# Nanobody substitutions against an ester cyclase

The target is an ester cyclase from Alphaproteobacteria.

Target sequence: MTHDNSETLRRFIETVWNRGDLSNLGDFVGESYEIRHDPGDPWDGKTLTREGFAERVRVSRAPCPDQAFASVDMFDGGDRIAMTWTWRATHLGEIAGFAPTGKTIKMSGATVYFFKDGKICGHWQIADRLSVFRQLSASG

Starting nanobody, numbered sequentially along the chain: DVQLQASGGGSVQAGGSLRLSCVASQNGLNLFVFGWYRQVPGSQRERVALIFLDDTPLAGSVEGRFTISRDNAKNSIYLQMNNLKPEDSAVYYCRAVWFEPYWGQGTQVTVSS

Modelled complex:
């Protein structure tokens, strides 16, 4: 069976991350998900079950339910797809020890997604979390 | 889950110094935001200091007097408190923040005039 991994990735970003819709997570994510590199992410270096990945999404979105990734460029290497992106959210819950401010926060980054059998099974990511931390520090 | 143990509290005279320590059970302290908070009975916990990578924002009330630091080799976060004032008297807590918050056991600081 032929898989379009770039299309799966585009739908994953929109459905799972941007909309927070986890009802069909198994359409996108394999039985396990390895976070190979993600500095500043508490799950860095862990392998999650699909259920554990769903919990990571819920926790990560909770303070910013309107958060949105926008793909800038996507480079399809077959079983690995690199994506550069921007991210925007409203600070509506506690992030990194900062009480909600209601302000817009932004970051950018790059992720390499790993695929197996047409499903995402992990990533290698640099997300500019220090920029978010500094934005929140400056608003206090 | 991160297990945190805070220590180093005690009684000092105003103008004195104390150094609080927080030992974490997990490696990779540079991958988390850590913080010191304090609480007086009947009040909410207030943020005193945070550390993430090289950034160490402090509460305005302690700026110039307190310093937060990290020693990754010892899995430890420190709060150096100088020129202590009676209003700094509180139970001090360390916390690993961002997602799954965990509060360490508190350590009492009492500053007498």
């Amino acid at each position: 069976m032929t898989h379009d991994n770039s299309e799966t990735l585009r739908r994953f970003i929109e459905t799972v991350w941007n909309r927070g819709d986890l009802s069909n997570l198994g359409d996108f994510v394999g039985e396990s998900y390895e976070i190979r590199h993600d500095p500043g992410d508490p799950w860095d270096g862990k392998t999650l079950t699909r259920e554990g990945f769903a919990e990571r999404v819920r926790v990560s979105r909770a303070p910013c339910p309107d958060q949105a990734f926008a793909s800038v460029d996507m480079f399809d290497g077959g079983d690995r797809i690199a994506m550069t992106w921007t991210w925007r959210a409203t600070h509506l819950g506690e992030i990194a020890g900062f009480a909600p401010t209601g302000k817009t926060i932004k970051m950018s980054g790059a992720t390499v997604y790993f695929f197996k059998d047409g499903k995402i099974c992990g990533h290698w990511q640099i997300a500019d979390r220090l920029s978010v931390f500094r934005q929140l520090s400056a608003s206090g | 889950d991160v297990q945190l143990q805070a220590s180093g509290g005690g009684s000092v005279q105003a103008g004195g110094s104390l150094r609080l320590s927080c030992v974490a059970s997990q490696n990779g302290l540079n991958l988390f935001v850590f913080g010191w908070y304090r609480q007086v009975p009947g009040s909410q916990r207030e943020r005193v200091a945070l550390i993430f990578l090289d950034d160490t924002p402090l509460a305005g009330s302690v700026e110039g007097r307190f310093t937060i630091s990290r020693d990754n080799a010892k899995n430890s976060i420190y709060l150096q408190m100088n020129n202590l004032k009676p209003e700094d008297s509180a139970v001090y807590y360390c916390r690993a923040v961002w997602f799954e918050p965990y509060w360490g056991q508190g350590t009492q600081v009492t500053v007498s005039s």

All structures and binding outcomes here were computed, and none was measured in an experiment.

## CDR2 and neighbouring CDR1

The first variant made D55N and P57N in CDR2 of the starting nanobody, which the model could not place reliably on the target. Predicted binding was much stronger, and this became the baseline. N55 lay against the target's L130, F133 and R134, hydrogen bonding to R134, while N57 touched target F98. A neutral amide may suit this partly hydrophobic helix, and losing proline may have freed the backbone, but the two effects were not separated.

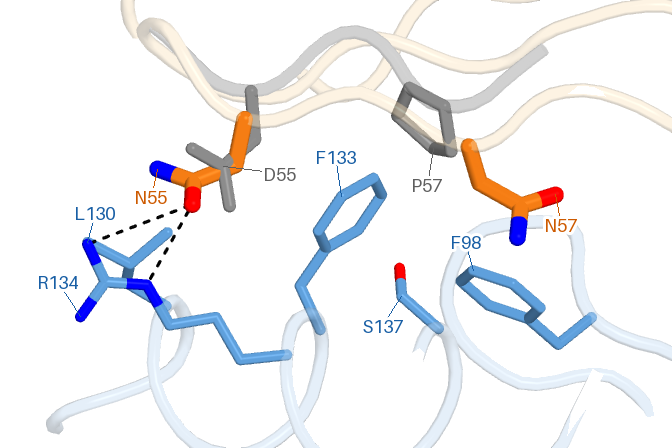
D55N and P57N near target F98, L130, F133 and R134, with old side chains gray, new ones orange and target residues blue. In every panel, a dashed line is a polar contact in that particular model; the description keeps to bonds found in a majority of the models.

V33F enlarged a CDR1 valine that rested on the target's A96 and F133. It was predicted to impair binding. The phenylalanine kept only A96, and binder L31 lost target P39, suggesting that the extra bulk shifted CDR1.

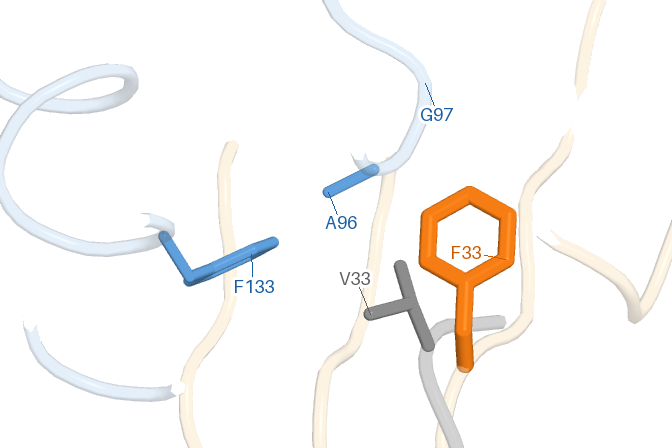
V33F with target A96, G97 and F133.

L50S and F52W came together in CDR2, where L50 covered the target's G97, F98 and F133, and F52 met R129, L130 and F133. The pair was predicted to be severely damaging. No reliable binding mode remained. Serine removes hydrophobic surface and tryptophan needs more room, so either could have disrupted the packing around target F133.

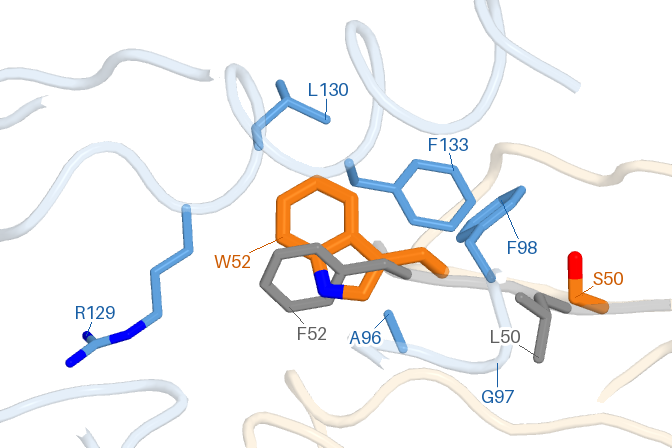
L50S and F52W with target F98, R129, L130 and F133.

## CDR3

F99V shrank a CDR3 residue that leaned on the target's P42. Predicted binding was essentially unchanged, and the baseline kept F99. The valine touched target V59 instead, while binder V97 lost target G97. An aromatic ring seemed dispensable here.

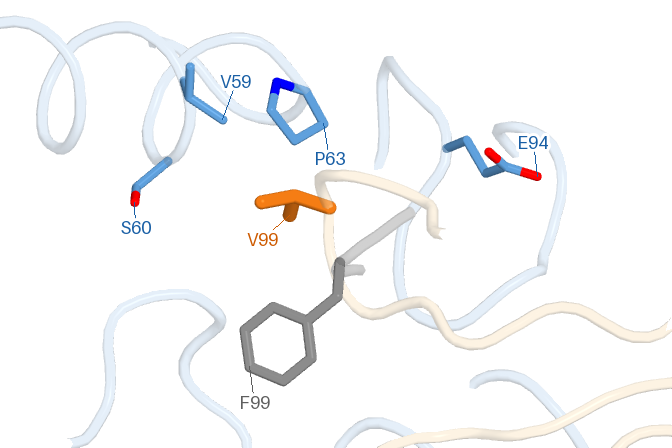
F99V near target V59 and P63, with the old binder laid onto the new pose.

## Around target F98 and F133

L50I rearranged the branching of the leucine lying on target G97, F98 and F133. By the model, this variant was less likely to bind. Isoleucine kept both aromatic rings but lost G97, and binder E100 came close to the like-charged target E55. Branching nearer the backbone may have fitted less well, even with hydrophobicity preserved.

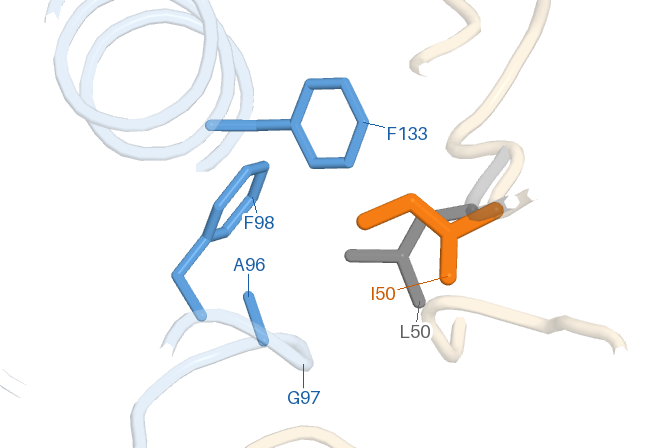
L50I with target G97, F98 and F133.

The next variant combined V33Q, at the valine touching target A96 and F133, with N57F, at the asparagine beside target F98. It was far inferior by the score, and the model found no convincing complex. A polar group in a hydrophobic spot or a bulky ring at position 57 could have been responsible.

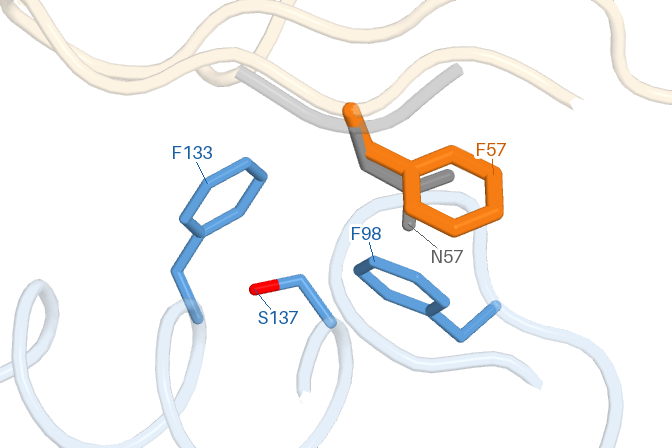
N57F with target F98, F133 and S137.

N57T changed only that asparagine next to target F98. Predicted binding was weaker. Threonine hydrogen bonded to target S137 but gave up F98, and the new bond apparently did not make up for the lost packing.

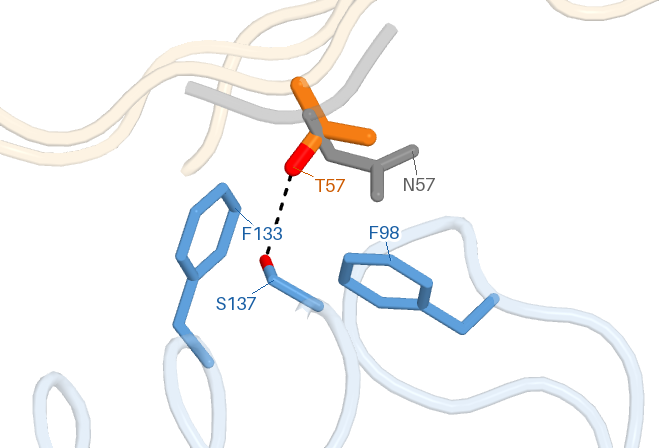
N57T with target F98, F133 and S137.

## The CDR3 aromatics

W98L and F99I replaced both rings, with W98 having touched the target's A96 and R129, and F99 its P42. The model predicted a large loss of binding. Both new residues settled on target P42, and I99 also reached W43. Meanwhile binder V33 lost target F133, and binder V97 lost target A96 and G97. Since position 99 had tolerated valine, losing the tryptophan was the likelier cause, though it was never tested alone.

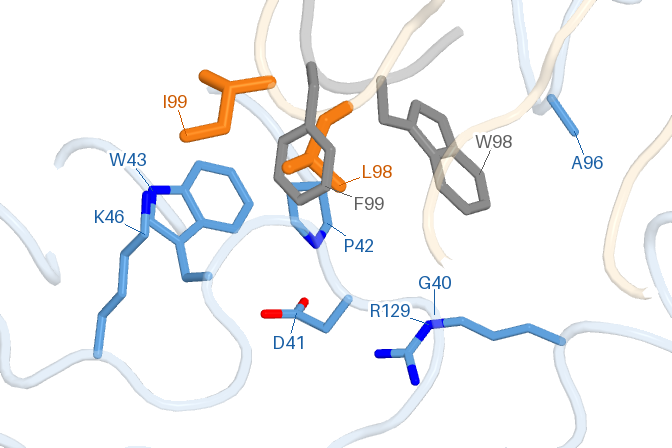
W98L and F99I with target P42, W43, A96 and R129.

## Positions 33 and 55

V33W was paired with N55M. The valine had contacted target A96 and F133, while the asparagine had lain on L130, F133 and R134 and hydrogen bonded to R134. Together they were predicted to be highly damaging, leaving no dependable placement. Methionine cannot reproduce the amide's hydrogen bonding, and tryptophan may have crowded position 33.

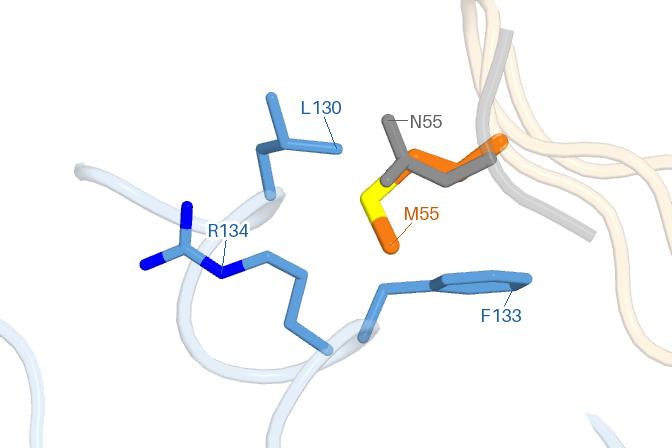
N55M with target L130, F133 and R134.

V33W was then made alone, again replacing the valine on target A96 and F133. It was predicted to impair binding, though less than the pair, implying that N55M had added harm. Tryptophan kept both contacts and gained target R129, but binder L31 lost target P39, just as with V33F. Large rings here appeared to cost CDR1 a contact elsewhere.

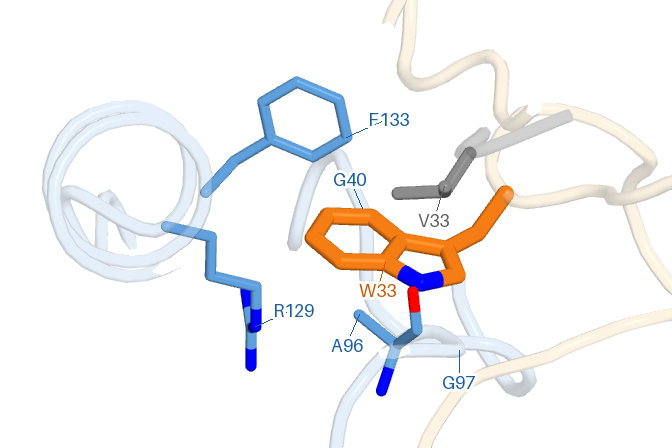
V33W with target A96, R129 and F133.

## CDR3 and the target's P42 loop

F99V returned alongside E100I. F99 had rested on target P42, whereas E100 had no consistent partner. The combination was predicted to be strongly advantageous and became the baseline. I100 packed against the target's P42, W43 and V59, while V99 only grazed P42, V59 and P63, and binder V97 lost target G97. As F99V alone had been neutral, E100I probably drove the gain by replacing a charge with a side chain suited to this hydrophobic patch.

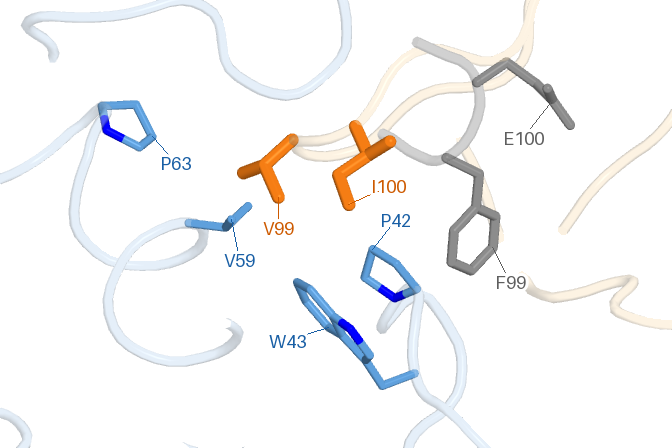
F99V and E100I with target P42, W43, V59 and P63, the old binder laid onto the new pose.

N30M and I100V altered a CDR1 residue with no lasting target contact and the isoleucine on target P42, W43 and V59. They were predicted to be tolerated, without a gain, and were not kept. M30 also found no partner, and V100 retained only P42. Being nonpolar may therefore matter more at position 100 than covering the whole patch.

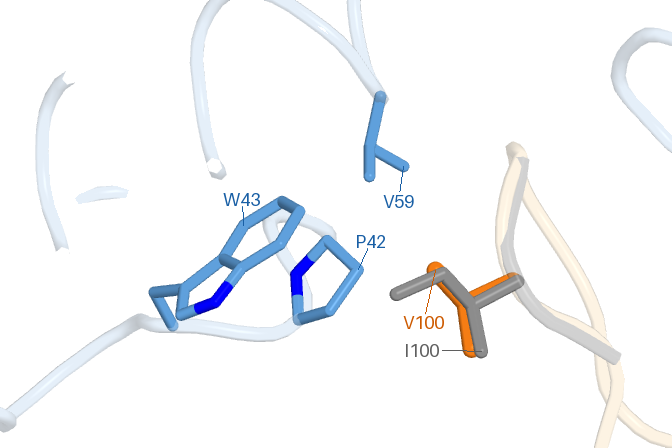
I100V with target P42, W43 and V59.

## CDR2 along the target helix

N30Q, at the same unengaged position, accompanied N57D. In this baseline N57 touched target F98 and hydrogen bonded to S137. Predicted binding stayed about level, so neither was carried forward. Q30 made no stable contact, while D57 kept both interactions and added a hydrogen bond to the backbone of target A138. Aspartate's resemblance to asparagine in shape probably preserved the fit.

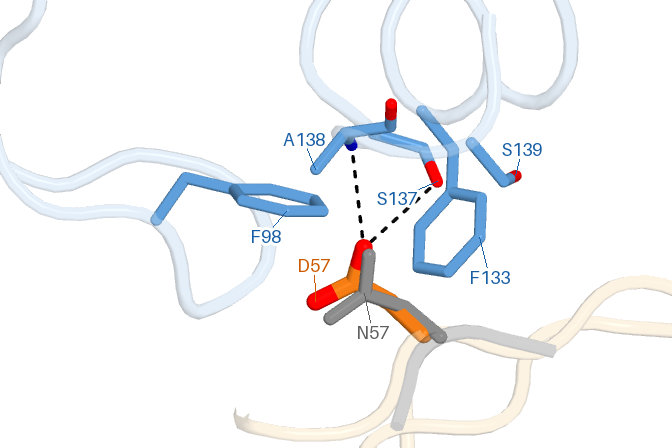
N57D with target F98, S137 and A138.

F52E and V99I changed the ring lying on target R129, L130 and F133 and the valine that brushed P42, V59 and P63. Predicted binding was far weaker. E52 kept L130 and F133 but lost R129 despite their opposite charges, binder L53 lost target L130, and I99 touched V59. A carboxylate against hydrophobic side chains was the more plausible culprit, although the substitutions were not separated.

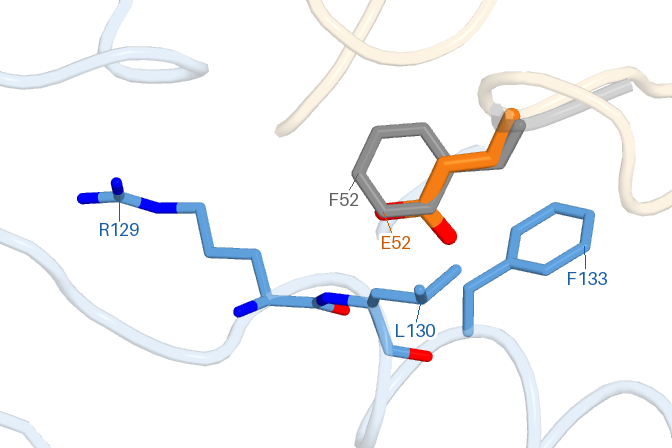
F52E with target R129, L130 and F133.

## CDR3 beside target A96

V97T swapped a methyl for a hydroxyl on the CDR3 residue touching target A96. It was predicted to improve binding and became the baseline. Threonine made the same contact, so the contacts did not explain the gain.

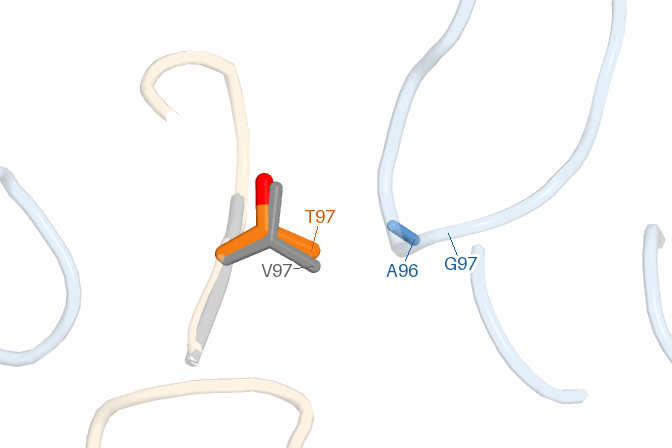
V97T with target A96 and G97.

## What this target wants

The best design carried D55N, P57N, V97T, F99V and E100I. It was far superior to the start by the score, with a confidently modelled interface.

Best design: DVQLQASGGGSVQAGGSLRLSCVASQNGLNLFVFGWYRQVPGSQRERVALIFLDNTNLAGSVEGRFTISRDNAKNSIYLQMNNLKPEDSAVYYCRATWVIPYWGQGTQVTVSS

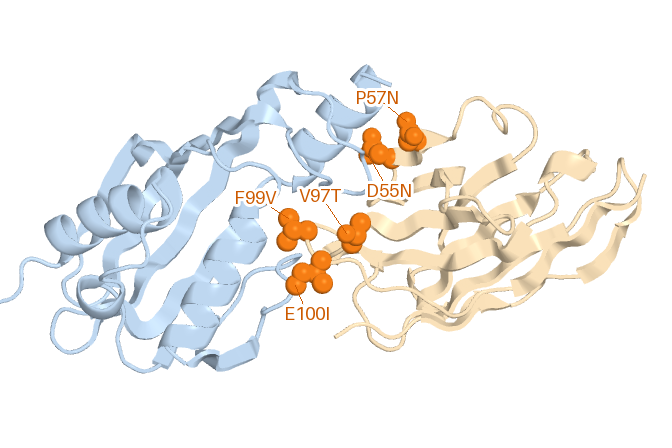
The whole final complex, target pale blue and binder pale orange, with side chains changed from the start as orange spheres.

The predictions favored a close hydrophobic fit around target F133, supplied by binder V33, L50 and F52, with binder L53 on target L130. Beside that core they favored small polar residues: asparagine at binder position 55, bonding to target R134, and asparagine or aspartate at 57, reaching target F98 and S137.

In CDR3 they favored threonine at 97, a nonpolar residue at 100 facing target P42, and probably tryptophan at 98. In the best design W98 packed on target I95, A96, R129 and V132, with a backbone hydrogen bond to A96. Binder R95 formed a salt bridge with target E94, and framework Y37 bonded to the backbone of target G97, but neither was varied. Positions 30 and 99 appeared more forgiving.

The predictions argued against large rings at binder position 33, isoleucine at 50, threonine at 57 and glutamate at 100. Less directly, from paired substitutions, they also disfavored making 33, 50 or 52 polar, or making 55 hydrophobic.